Engineer: The site on ferrous iron transport protein A, from a Desulfurococcaceae archaeon, combines an exposed strand edge, a hydrophobic patch and positively charged side chains. A binder has to satisfy backbone hydrogen bonds and cover greasy surface without stranding those charges.

The target sequence is: MAALSEVGPGESVEVVEVAAGRGLKARLEQLGIFPGSLVEVLVNNGGHVLIRARGAVISLSRGIASKIFVRRVQQERPAVEGLSSAEHRP

The starting binder is: MIIYLVKVFFKDKKGKERKINMIFRALEKTDNEADLEVIVEYEGKKAIAFYFVKFKSEDELLDKVVEIMREEFKKAAGPDIGIDGMIIVIKKEQ

Predicted structure:
């Protein structure tokens, strides 16, 4: 689990936690940033992180991005998501 | 919640008078930190950015808003365009 501020460009990650007060958390949720959602990091220049969430492009300063915790979703093998069907394993 | 309504006046590259509207919302605020959302509206487009700022007073918070406004202005109007003037209206909503 890492802060979004630490994620390099070109990565897609799953949001695990938004460690923010009610107002910021609610606004980010409206934009598609909430636990379980996927975001793509487009740019990370150290001071700002540009992400795509639910199709919208949003700029986050480092201080904001550091409040959003994520994990890599690359688990690979098409345990097709949602599919669990999964028939599955390798 | 503190809201800053900002209008920025300038001339574009062709010399035409233009304005950019920006809305800053302090989504979270303590005595010394705030999470700001800024929405910049220009030419029918909206850009959304979020900033974390630290400050020691409301006067300093306003300074941070102006600093962010200048950064966002450069993105919207271009890096070589100067600001002719601005109006900031501060609202406090409960």

How do they fit together?

Analyst: All the structures here, and the consequences of every swap, come from computer prediction rather than measurement. The binder's fourth strand pairs with the target's backbone at Ser59 and Ser61, setting binder Phe50 into the hydrophobic patch. Binder Asp35 and Glu37 form salt bridges with target Lys67 and Arg27, respectively, and binder Glu28 hydrogen bonds to the start of a target helix. Each variant is compared with the baseline, the best design so far.

Engineer: What does D35M+A49V do?

Analyst: It ranks far lower. In the baseline, binder Asp35 lies against target Leu24 and Ile64 while pairing with Lys67, and binder Ala49 rests on target Ser59. The variant cannot be placed reliably, so its contacts are unknown. Either the lost charge or the added bulk could be responsible.

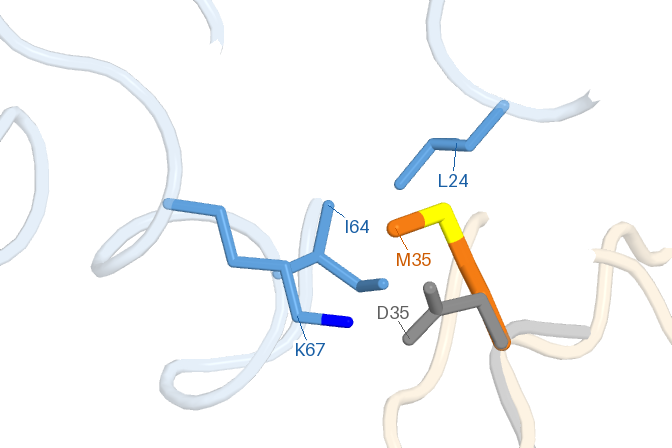
D35M is laid onto the baseline pose, with the old side chain gray, the new one orange, and target Leu24, Ile64 and Lys67 blue. These views use one predicted model apiece and draw its polar contacts as dashes; only those that persist from model to model count as bonds in the text.

Engineer: And D35S?

Analyst: That comes out behind in the prediction. Binder Ser35 only grazes target Leu24, Ile64 and Lys67, and the salt bridge is gone. Binder Glu28 also shifts a hydrogen bond from the backbone of target Gly23 to Gly21. Serine is polar but short and neutral, so it probably cannot replace a carboxylate beside lysine.

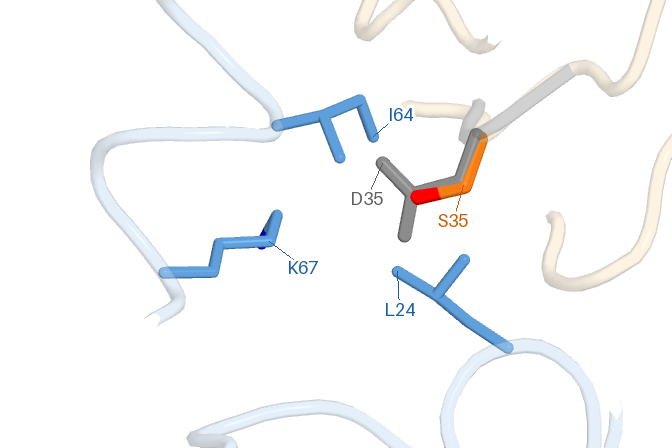
D35S is shown with target Leu24, Ile64 and Lys67.

Engineer: How does A49S+Y51K fare?

Analyst: The modelled interface deteriorates sharply, leaving no dependable arrangement. Both swaps sit on the binder's pairing strand, where Ala49 meets target Ser59 and Tyr51 lies against target His48 and Ser61. Lysine trades an aromatic face for a flexible positive charge, and serine adds a hydroxyl that needs a partner. Their effects cannot be separated.

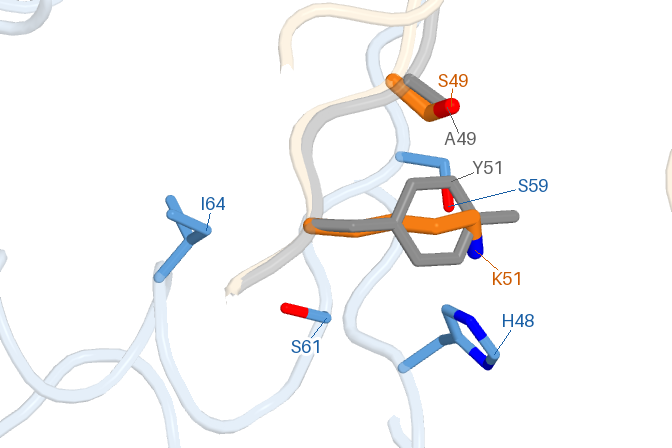
A49S+Y51K is shown with target His48, Ser59, Ser61 and Ile64.

Engineer: What about D35M alone?

Analyst: It is computed to be strongly unfavorable, with no trustworthy placement. This swap therefore does great damage even without A49V. Methionine might seem suited to target Leu24 and Ile64, but it is longer than aspartate and offers Lys67 no countercharge. Since serine costs less, size or hydrophobicity may compound the loss of charge.

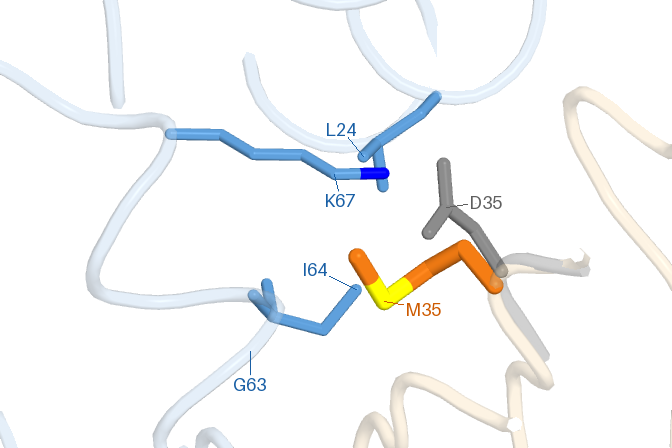
D35M is laid onto the baseline pose beside target Leu24, Gly63, Ile64 and Lys67.

Engineer: What happens with I48R+A49M?

Analyst: The pair is predicted to be very harmful. Binder Ile48 normally touches target Leu31 and shares a backbone hydrogen bond with Ser59, but the variant has no settled position. Arginine would bring positive charge toward a hydrophobic residue on the helix carrying target Arg27, while methionine might crowd the strand pairing. Either explanation is plausible.

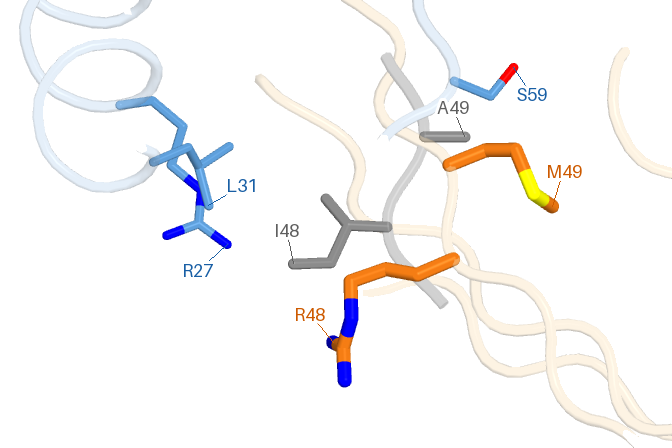
I48R+A49M appears with target Arg27, Leu31 and Ser59.

Engineer: What about E71N, on the binder's helix?

Analyst: It is predicted to be harmless but brings no gain, so it is not kept. Binder Glu71 hydrogen bonds to target His48, whereas the shorter, neutral Asn71 hardly reaches it. That bond seems to contribute little, perhaps because water can substitute for it.

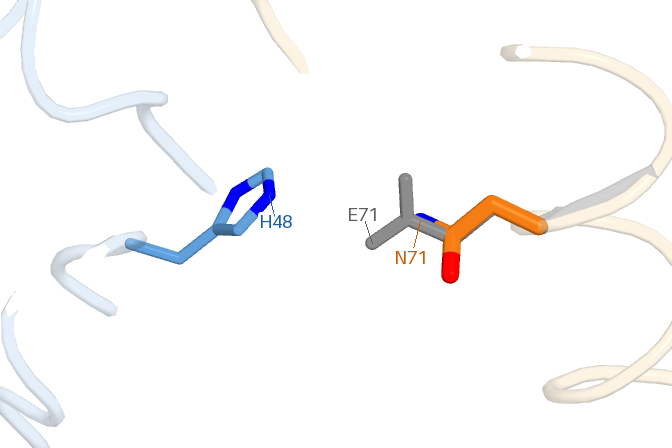
E71N is shown with target His48.

Engineer: And L27F+A49E?

Analyst: This variant falls far behind in the prediction, and its geometry is uncertain. Binder Leu27, on the second strand, nestles against target Leu24 and Arg27, where a rigid ring may fit poorly. Glutamate at binder position 49 puts length and charge where only a methyl group meets target Ser59. Neither swap can be blamed individually.

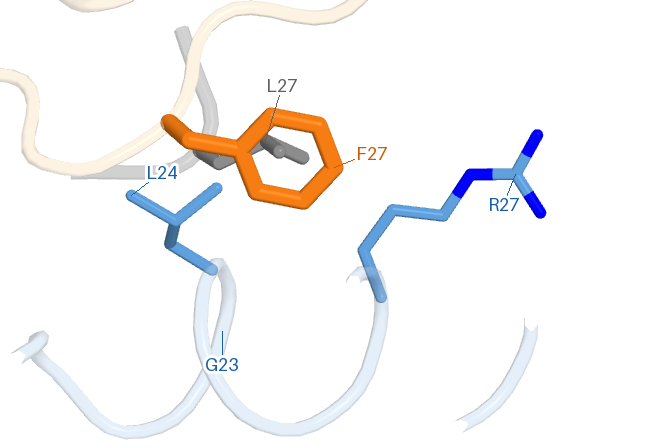
L27F is shown with target Gly23, Leu24 and Arg27.

Engineer: How about L27A+E28N?

Analyst: It ranks much lower, with no reliable complex to inspect. Alanine removes most of the binder side chain that meets target Leu24 and Arg27. Asparagine shortens and neutralizes binder Glu28, which bonds to the backbone of target Arg22, Gly23 and Leu24. A helix's first turn has free NH groups that suit a carboxylate, so the pair may weaken both this cap and the adjacent packing.

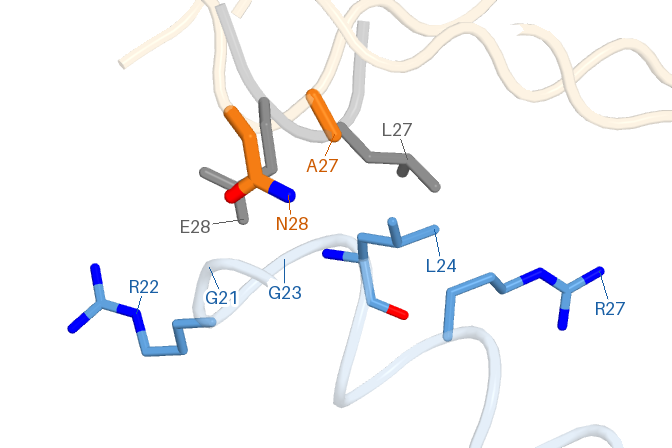
L27A+E28N is laid onto the baseline pose near target Gly21, Arg22, Gly23, Leu24 and Arg27.

Engineer: What does E28S+I48V give?

Analyst: It is computed to be unfavorable. Of the capping bonds, binder Ser28 retains only that to target Leu24. Binder Val48 keeps its backbone bond to target Ser59 but, being a carbon smaller, loses touch with Leu31. A new contact between binder Leu27 and target Gly23 apparently does not compensate, and either loss could matter.

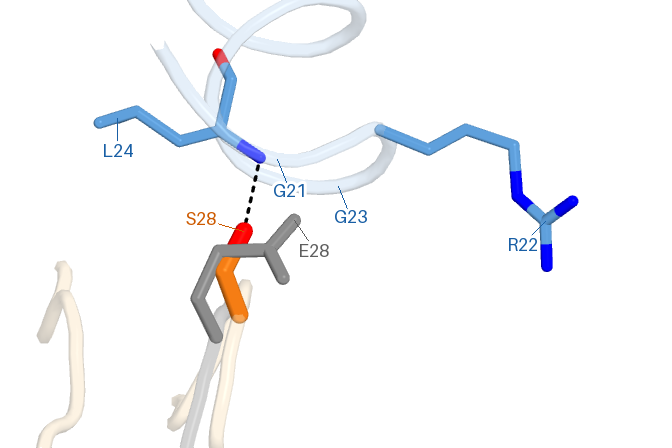
E28S is shown with target Gly21, Arg22, Gly23 and Leu24.

Engineer: And A49F?

Analyst: The modelled interface deteriorates severely, and no credible docking remains. Here the effect belongs to binder position 49 alone. Alanine's methyl sits against target Ser59, between binder residues that make backbone bonds to the target, so a phenyl ring probably keeps the strands from closing together.

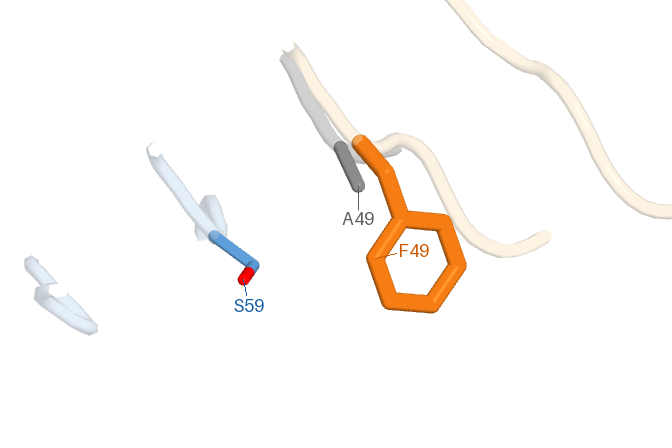
A49F is shown beside target Ser59.

Engineer: Where does Y51L+E71Y land?

Analyst: It ranks lower. Binder Leu51 loses tyrosine's contact with target His48 and only brushes Ser61 and Ile64, while binder Tyr71 finds no lasting partner. Elsewhere, binder Phe52 loses contact with target Lys67, and binder Arg25 comes near the like-charged target Arg27. The tolerance of E71N makes Y51L the likelier cause, though a bulky Tyr71 could carry its own cost.

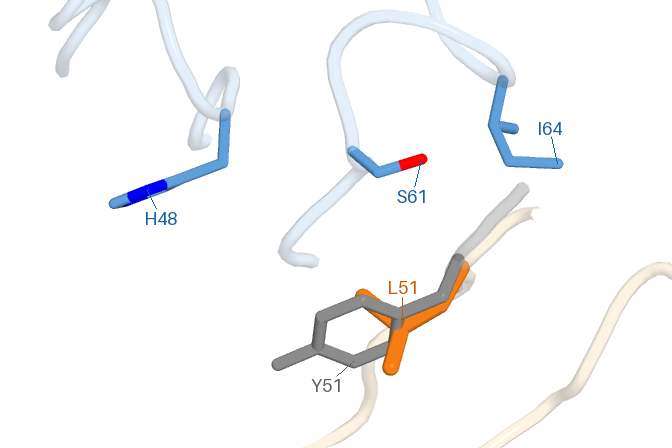
Y51L appears with target His48, Ser61 and Ile64.

Engineer: What about A49Q+F52W?

Analyst: That is predicted to be highly harmful, and the binder's placement becomes unclear. Binder Phe52 makes a backbone hydrogen bond to target Ser61 and covers Gly63, Ile64 and Lys67. Tryptophan may be too large there, but glutamine also enlarges position 49, so this variant says little about tryptophan itself.

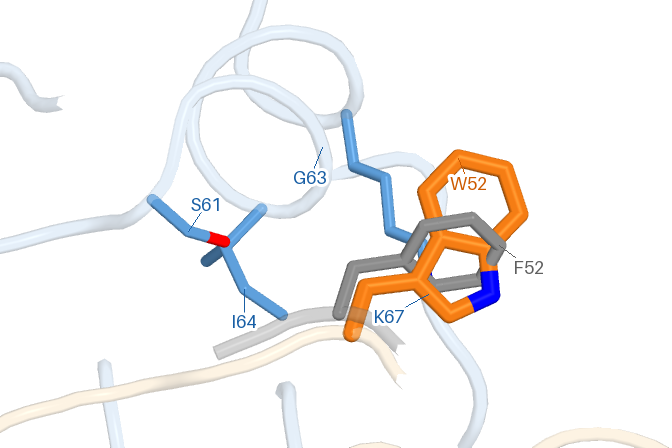
F52W is shown with target Ser61, Gly63, Ile64 and Lys67.

Engineer: And E71Q?

Analyst: It ranks about level with the baseline and is not adopted. Glutamine keeps glutamate's length without its charge, and the hydrogen bond to target His48 fades to a glancing contact. As with asparagine, the interface seems indifferent to that loss.

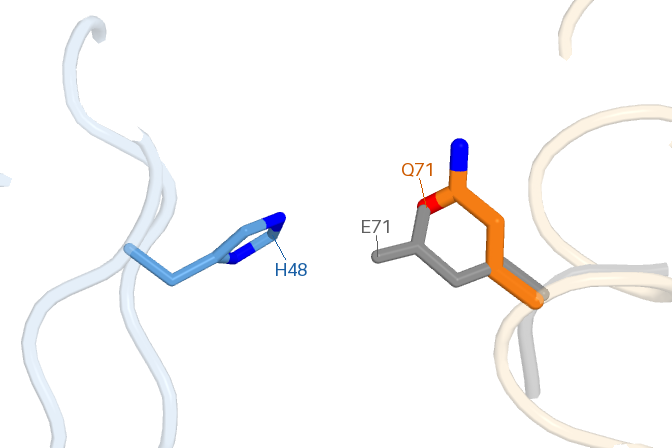
E71Q is shown beside target His48.

Engineer: How does D35W do?

Analyst: It comes out far behind in the prediction, without a well-defined pose. Tryptophan cannot form aspartate's salt bridge to target Lys67, and its large ring would need room beside Leu24 and Ile64. Together with serine and methionine, it suggests that this spot on the binder's third strand prefers a small acid.

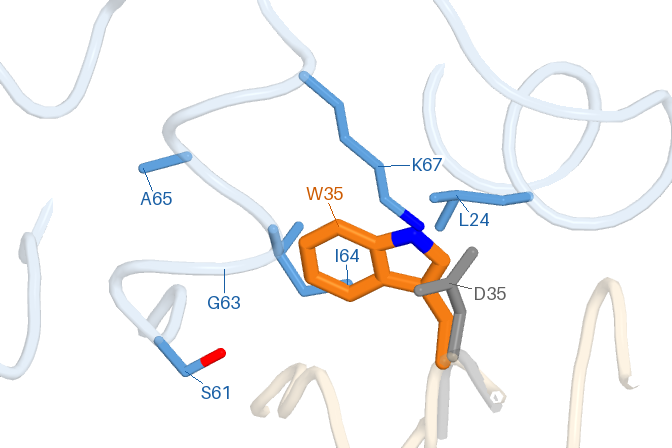
D35W is laid onto the baseline pose among target Leu24, Ser61, Gly63, Ile64, Ala65 and Lys67.

Engineer: What does A49V+E71N do?

Analyst: It is computed to be unfavorable, so the starting design remains the baseline. Binder Val49 still rests on target Ser59, and binder Asn71 has no persistent contact. Because E71N alone is neutral, valine is the probable cause. The contacts do not show why, though its branched side chain may fit less comfortably than a methyl.

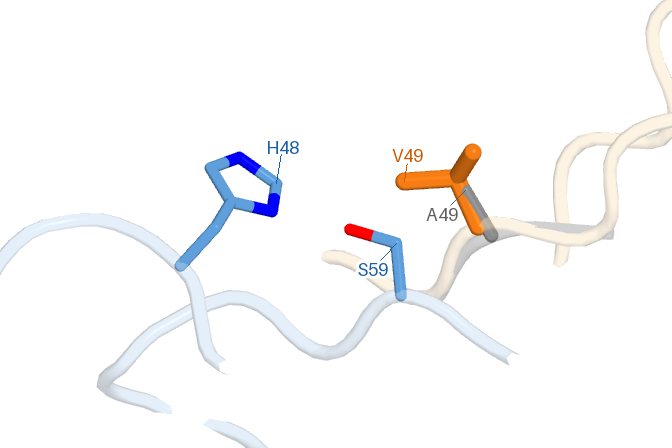
A49V is shown with target His48 and Ser59.

Engineer: And F50L?

Analyst: It ranks higher and becomes the baseline. Binder Phe50 touches target Leu24, Arg27, Leu28, Leu31, Ile58, Leu60 and Ile64. Leu50 keeps the backbone bonds to target Ser59 and Ser61, but its packing narrows to Leu60 and Ile64. Contacts alone do not explain the gain. Perhaps a smaller, more flexible hydrophobic side chain lets the surrounding interface settle with less strain.

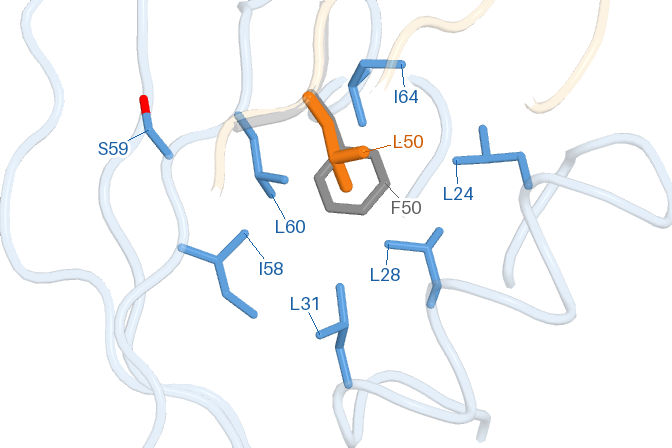
F50L is shown among target Leu24, Leu28, Leu31, Ile58, Ser59, Leu60 and Ile64.

Engineer: With Leu50 in place, what does E28D+E37D do?

Analyst: The modelled interface improves greatly, and both swaps are carried forward. Each acid keeps its charge and loses a methylene. Binder Asp28 still bonds to the backbone of target Gly23 and Leu24, though it gives up the bond to Arg22 and the packing against Leu24. Binder Asp37 preserves the salt bridge with target Arg27. Meanwhile, binder Leu27 gains contact with target Gly23, and binder Leu50 with target Leu24. Shorter acids may let the surfaces sit closer and have less flexibility to lose, but the credit belongs to the pair.

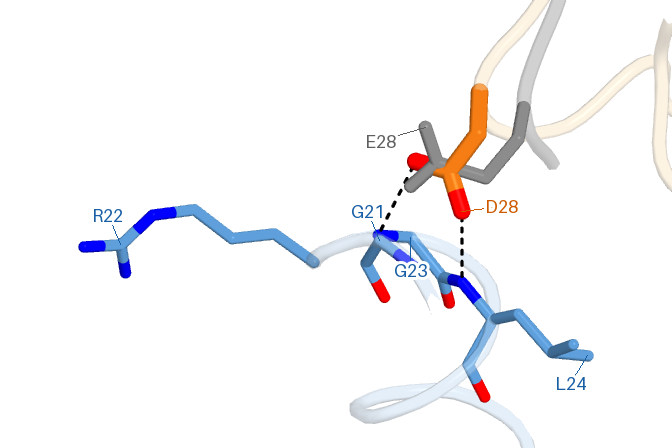
E28D is shown with target Gly21, Arg22, Gly23 and Leu24.

Engineer: What about D31E?

Analyst: The ranking is essentially unchanged, and the baseline keeps Asp31. This binder loop position makes no sustained contact with the target as either acid, which probably explains why length matters so little here.

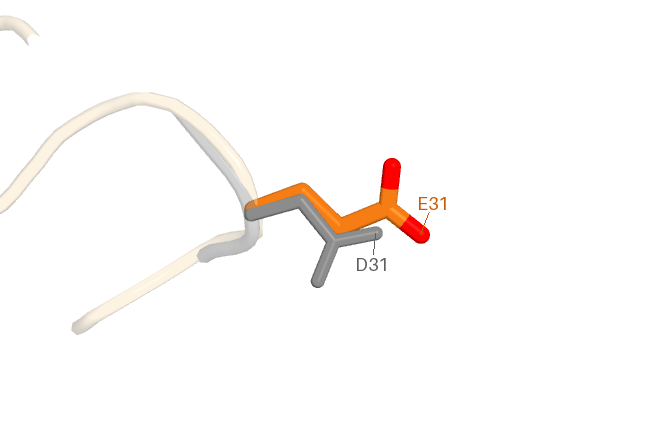
D31E is shown with no target residue near enough to draw.

Engineer: Which design is best overall?

Analyst: The one carrying E28D+E37D+F50L, which ranks far higher than the start and has a confidently predicted interface.

Its sequence is: MIIYLVKVFFKDKKGKERKINMIFRALDKTDNEADLDVIVEYEGKKAIALYFVKFKSEDELLDKVVEIMREEFKKAAGPDIGIDGMIIVIKKEQ

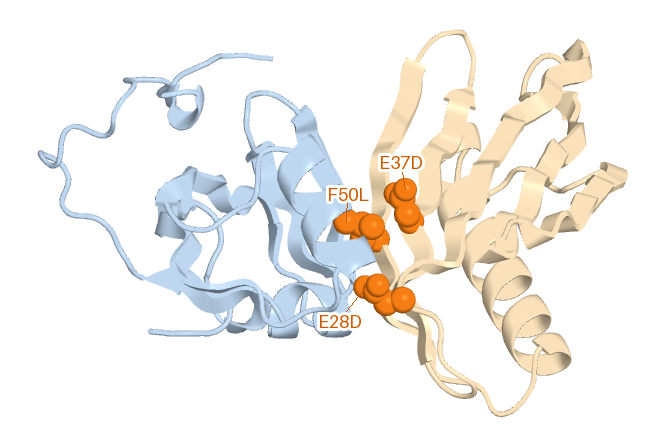
The whole final complex is shown with the target pale blue, the binder pale orange, and side chains that differ from the start as orange spheres.

Engineer: So what does this target want from a binder?

Analyst: The predictions favor a binder strand, positions 48 to 52, paired with target Ser59 and Ser61. Along it, they prefer a tiny alanine at 49 and leucine over phenylalanine at 50, facing target Leu24, Leu60 and Ile64. Hydrophobic Ile48 and aromatic Tyr51 and Phe52 complete that strand, with binder Leu27 packing nearby, although these are varied only alongside other swaps.

Around this core, the predictions favor short acids: binder Asp28 capping the target helix at Gly23 and Leu24, Asp35 pairing with target Lys67, and Asp37 with target Arg27. The evidence for aspartate at 28 and 37 is joint. Binder positions 31 and 71 tolerate the conservative swaps examined. The things to avoid are bulk at 49, neutral and especially large hydrophobic residues at 35, and probably a neutral residue at 28 or positive charge on the pairing strand.